Point mutations in a nanobody designed against a putative aldolase

The target is a putative 4-hydroxy-4-methyl-2-oxoglutarate aldolase from Actinomycetes.

Target sequence: MTRAPLIADELIDRARLVPTANIGDAQERFGIASGLRAVWTGARVAGRAFTVWTRPGDNLLIHSALDAASPGDVIVVNGGGDLTRALIGDLIGLRASRLGVAGFVIDGAVRDADTLGEVGMPVFARAVSPAGPYKHGPGRLQEPVAISGVVVAPGDLIVGDADGVVVVKAAEAEAVIAAAESISRGEEEKRRSILAGTARALV

Starting nanobody, numbered sequentially rather than by an antibody scheme: QLQLVESGGGLVQAGGSLRLSCTASGSTNMMGWFRQGPGKEREFVASILWKSGKTYYVDSVKGRFTISRDNAKNTLYLQMNSLKSEDTAVYYCAAAGLNSNGRLDHWGKGTRVTVSS

Computed backbone of the complex, before any changes:
């Protein structure tokens, strides 16, 4: 008997289409992992969190996470917010793409941003730096981590776009995404009204 | 639909050389070679990023195999030198199509390489 994932793939596909701003609004503006930005233009991610906690500037446990992650996972790393040493670059990005990893969210630095974009691997990070990491550990896998003051548990829904990263608790994901879709549809109606010259008032 | 057609496989003596080709029917972000030996899992051999030309190899083939591409012909090559019996496998061409999010989502049918002593 195969155990189903906590968050269904269909929900992830829906979430990928919803702006992070609408998702944030749908959960009262909680879950915003501030200060994390796409490292290449057009990066977009949605998936189940695979969490990593590592000491600053060290990527041993990120390598271990790639050994254990499932296709569609987003690797979420608490790297201590260190802006000085990149935790991943093009080689880890390529390995992740071969494994079907959906992307990275890194509270830390990365490198090889242009090459990561050419590969098409979504990466959200606090900074870019050419300095390479150490590979000694210690670290922890699949335990709750804090990213910008937001708790991320394994299996939580991660969505990222040009505005940043939002985290949705797995248990709330269906309801939050449904509400976010409703908000998004309402905004689309308002946008059409504005473009047609029939808008009454923006709220 | 992106299609990949491999060619160039065959029987070769140990120490010999062989060149594999793979022609893509459309644009790709990345192409590569994988192989599956008798009773073994499919394994990565080499890849190339299409725009930049950056190359990557598994350690066991470094210095013996060279991956390259011809942009005008939409064709990927694998030059295999100093072949060993361990290189005997079906070789598969793979590609990450445009907007694949980096995934290798298109695969050829494979071409057989047999290295004899």

All structures and binding outcomes described here are computed, not measured.

Trial 1 makes L49→V in the binder's CDR2, and as a result much of the predicted affinity is lost relative to the parent, the best design so far. L49 rests against E118 and V119 on a target helix, whereas the valine variant cannot be placed reliably on the target. Valine is still hydrophobic but one carbon shorter, and may fail to reach this surface.

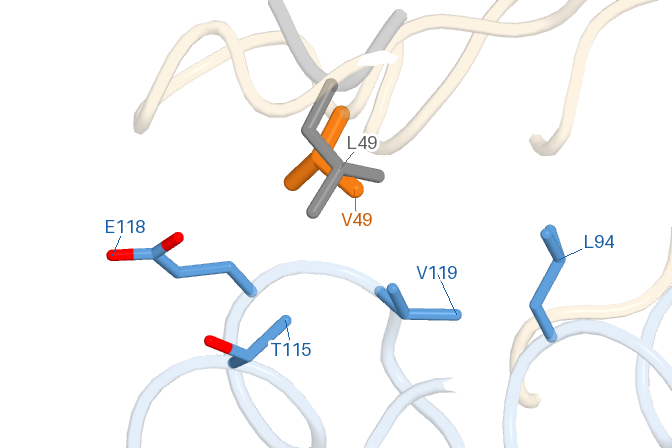
L49→V with target L94, T115, E118 and V119; in close-ups the old side chain is gray, the new one orange and target residues blue. The close-ups each come from a single predicted structure, whose polar contacts are dashed; the discussion ignores those that don't recur across predictions.

In trial 2, with S52→Y installed in the same loop, the nanobody is predicted to be a far inferior binder. S52 hydrogen-bonds to target E118 through both backbone and side chain, and the variant has no dependable binding mode. A hydroxyl at the end of a large ring probably cannot replace one held close to the backbone.

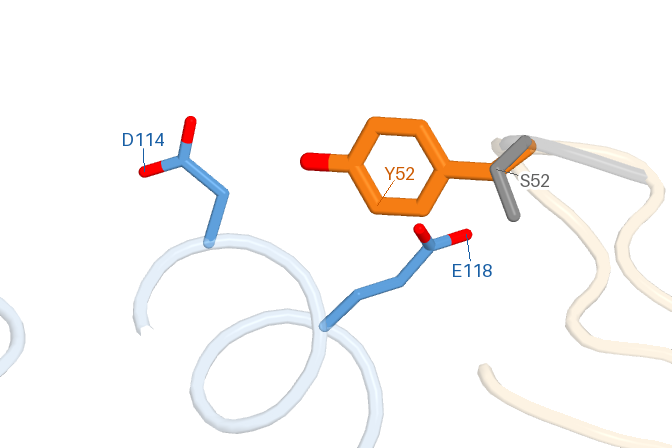
S52→Y, laid onto the parent's pose, with target D114 and E118.

Trial 3 tries S52→T, with which the binder likely ranks far below the parent. Threonine retains a hydroxyl that could in principle bond to target E118, yet no convincing complex emerges. Together with the tyrosine result, this suggests that the site tolerates little added bulk, even a methyl group.

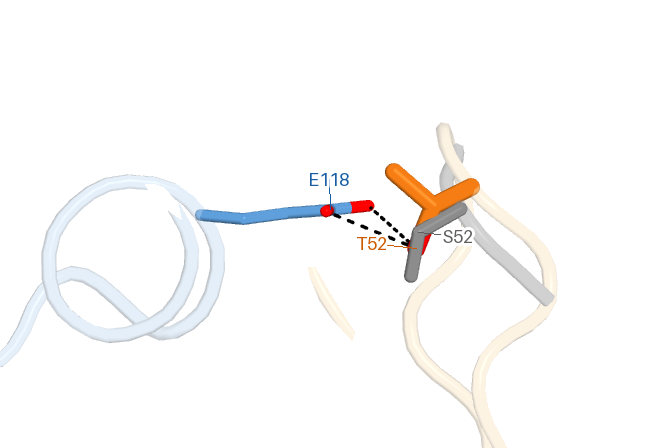
S52→T with target E118.

Trial 4 introduces the neighboring K51→I, and predicted affinity is severely compromised. K51 lies against target E118 and hydrogen-bonds to it through the backbone; the variant's position on the target is uncertain. Isoleucine removes a positive charge beside the glutamate, and its branching may also disturb the loop.

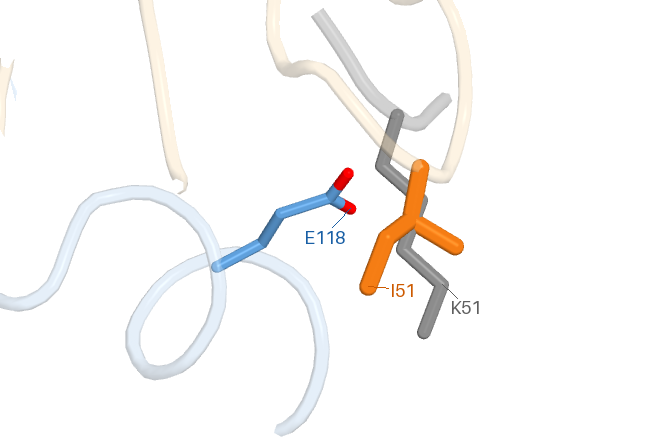
K51→I with target E118.

Trial 5 tests L49→Y, which according to the prediction binds much worse than the parent. No reliable arrangement replaces the leucine's packing against target E118 and V119. With both a smaller and a larger residue disfavored, the position appears to need a close match in shape.

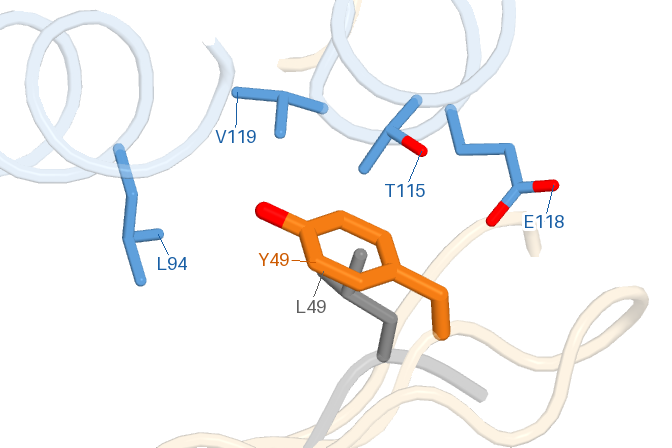
L49→Y with target L94, T115, E118 and V119.

Trial 6 places N29→R in CDR1, and with it included the binder is expected to track the parent closely. N29 only grazes target E118, while arginine hydrogen-bonds to the backbone of target G117 and lies against G120. Binder N101 meanwhile loses contact with target P122, so the changes may offset one another. The mutation is not kept.

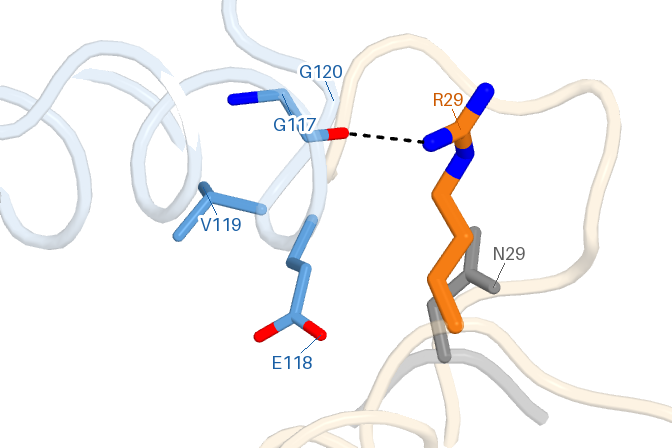
N29→R with target G117, E118, V119 and G120.

In trial 7, W50→N in CDR2 results in neither a gain nor a loss of predicted affinity. Both residues make only marginal contact with target E118, so the large indole seems to contribute little, unlike its neighbors in the loop. The parent retains W50.

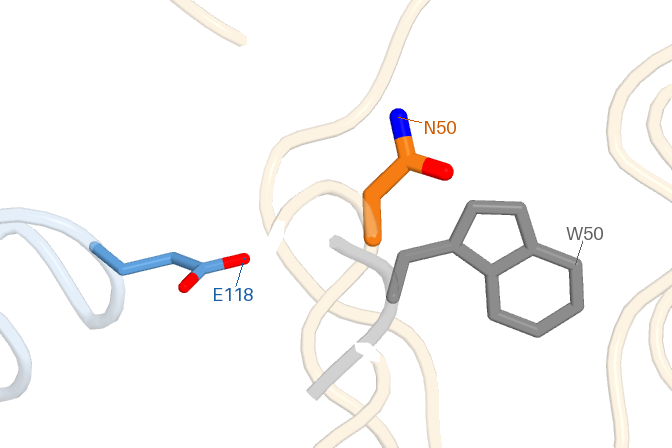
W50→N with target E118.

Trial 8 installs K54→D, also in CDR2, giving what is modelled as a much poorer binder. K54 forms a salt bridge with D90 on a target helix, and the variant finds no well-defined pose. The charge reversal probably turns that attraction into repulsion between two carboxylates.

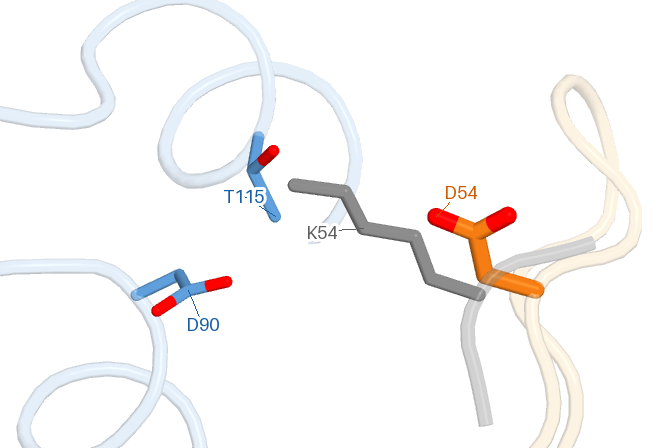
K54→D with target D90 and T115.

Trial 9 moves to CDR3 with G102→P, and the binder is predicted to rank below the parent. The backbone of G102 hydrogen-bonds to target S97 and to the backbone of target V119; with proline, the complex is not modelled with confidence. Proline lacks an amide hydrogen and restricts the backbone, either of which could upset this close approach.

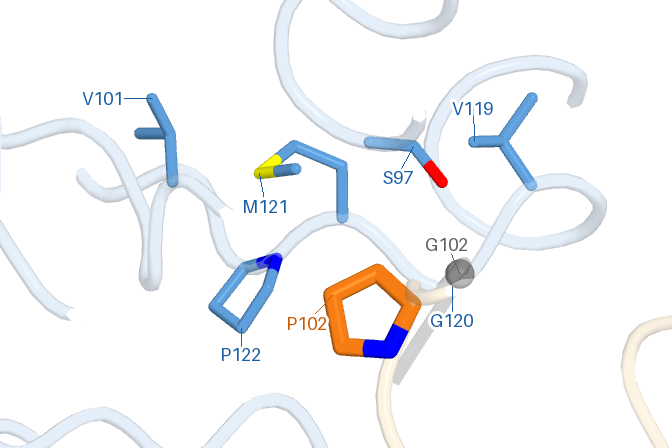
G102→P with target S97, V101, V119, G120, M121 and P122.

For G102→S, in trial 10, computed affinity is heavily compromised. Again no trustworthy pose is found, although serine keeps the amide hydrogen. The two substitutions together suggest that glycine matters for its small size or its conformational freedom. The contacts do not explain why serine fares worse than proline.

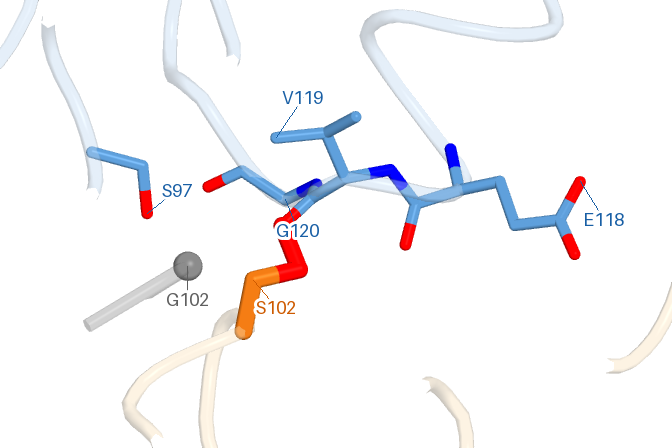
G102→S with target S97, E118, V119 and G120.

Trial 11 makes M30→F in CDR1, and according to the prediction this variant binds far better than the parent. Methionine touches only target L94, whereas phenylalanine also reaches S97 and V119, plausibly filling the space between two target helices with a rigid hydrophobic ring. Binder N29 now lies against target V119 and hydrogen-bonds to its backbone, and binder N101 exchanges its contact with target P122 for a hydrogen bond to target R16. This variant replaces the starting design as the parent.

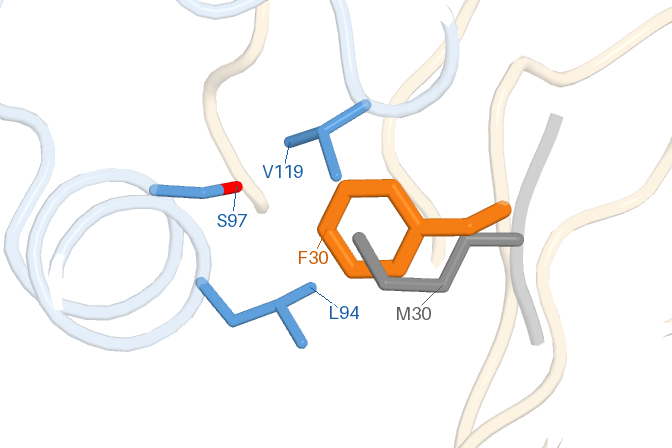
M30→F with target L94, S97 and V119.

Trial 12 adds L104→D in CDR3, and a binder that includes it is expected to underperform the new parent by a wide margin. L104 makes backbone hydrogen bonds with target S97 and rests against target R98, while the variant has no reliable placement. Aspartate might seem a natural partner for arginine, but the result suggests that nonpolar packing along the R98 side chain is more useful here. L104 stays.

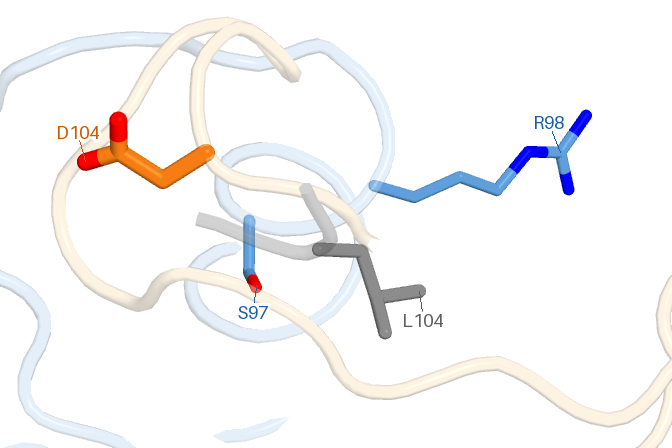
L104→D, laid onto the parent's pose, with target S97 and R98.

Trial 13 makes F30→Y, and as a result predicted affinity is gained. The ring keeps its contacts with target L94, S97 and V119 and adds a hydrogen bond to S97, presumably through the new hydroxyl. Elsewhere, binder F44 regains the contact with target R98 seen in the starting design, while binder L104 loses its backbone hydrogen bonds to target S97. Tyrosine seems to suit a hydrophobic site with a polar edge, and it is carried forward.

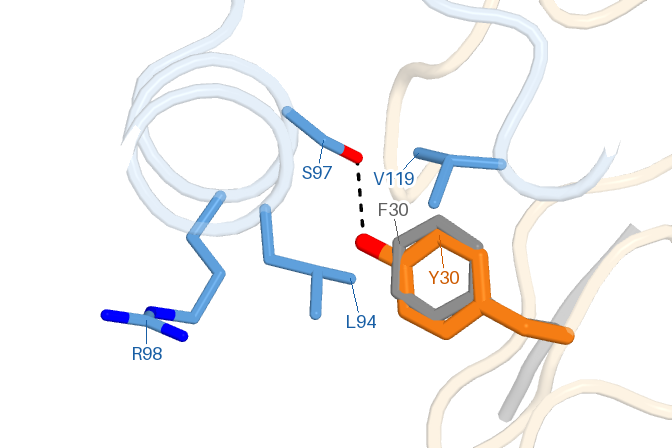
F30→Y with target L94, S97, R98 and V119.

In trial 14, with Y30→P installed, the nanobody is predicted to be far inferior to the parent. Proline can reproduce neither the tyrosine's reach across target L94, S97 and V119 nor its hydrogen bond, and no credible complex is obtained. It may also distort CDR1.

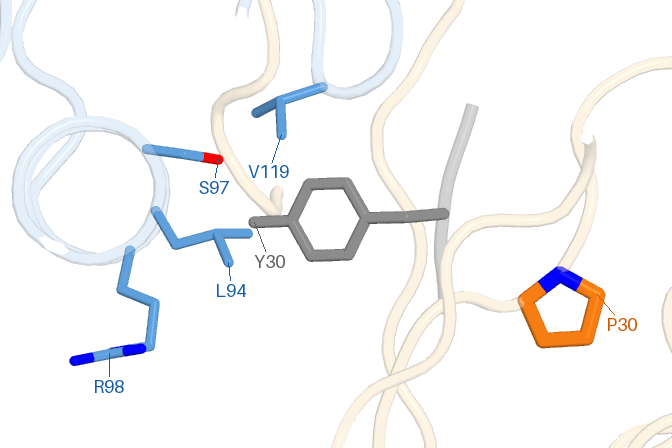
Y30→P, laid onto the parent's pose, with target L94, S97, R98 and V119.

Trial 15 tests R103→Y in CDR3, with which the binder is expected to rank below the parent. Both side chains lie against G100 in a target loop. Binder N101 recovers its contact with target P122, while binder N29 stops packing against target V119. These small shifts do not clearly account for the decline, and R103 is retained.

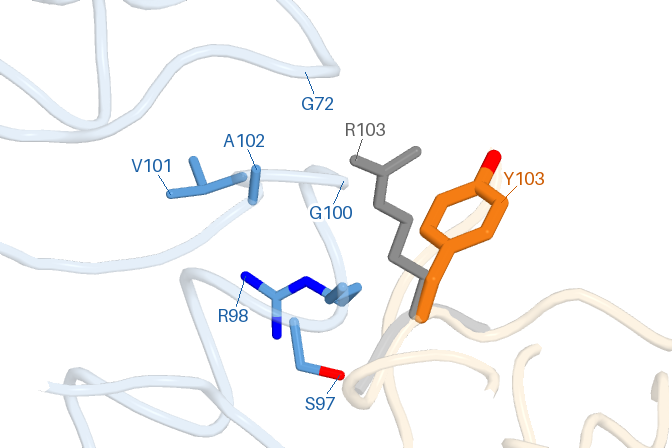
R103→Y with target G72, S97, R98, G100, V101 and A102.

The best design overall comes from trial 13 and differs from the start only by M30→Y. It is predicted to bind far better than the starting nanobody, with moderate confidence in the modelled interface.

Final sequence: QLQLVESGGGLVQAGGSLRLSCTASGSTNYMGWFRQGPGKEREFVASILWKSGKTYYVDSVKGRFTISRDNAKNTLYLQMNSLKSEDTAVYYCAAAGLNSNGRLDHWGKGTRVTVSS

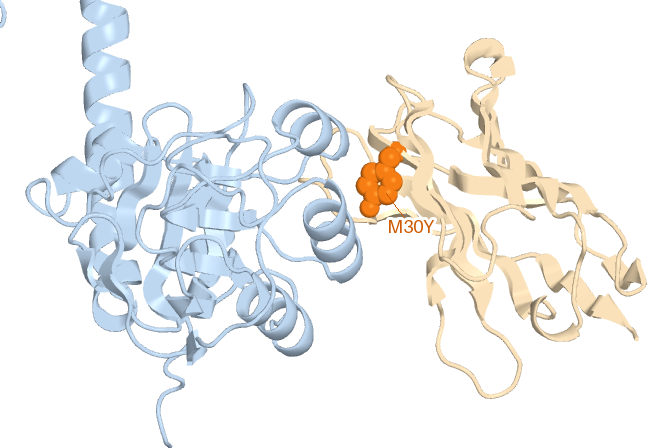
The whole final complex, with the target pale blue, the binder pale orange and the side chain changed by M30→Y as orange spheres.

Against this target, the predictions favor an aromatic residue at binder position 30 that spans target L94, S97 and V119, preferably tyrosine, which also hydrogen-bonds to S97. In CDR2 they favor a closely fitting leucine at 49 against target E118 and V119, lysine at 51 and a small serine at 52 beside E118, and a positive charge at 54 opposite target D90. In CDR3 they favor glycine at 102 for close backbone hydrogen bonding, to target S97 and G120 in the final model, along with arginine over tyrosine at 103 and leucine over aspartate at 104. Binder Y56 contacts target D90, L91 and L94, and framework residues F34 and F44 contact target R98, although these positions are untested. Positions 29 and 50 each accept the one substitution tried, without benefit. The changes the predictions disfavor most are aspartate at 54 or 104, proline at 30, isoleucine at 51, resizing L49, and added bulk at S52 or G102, even when the substitution looks conservative.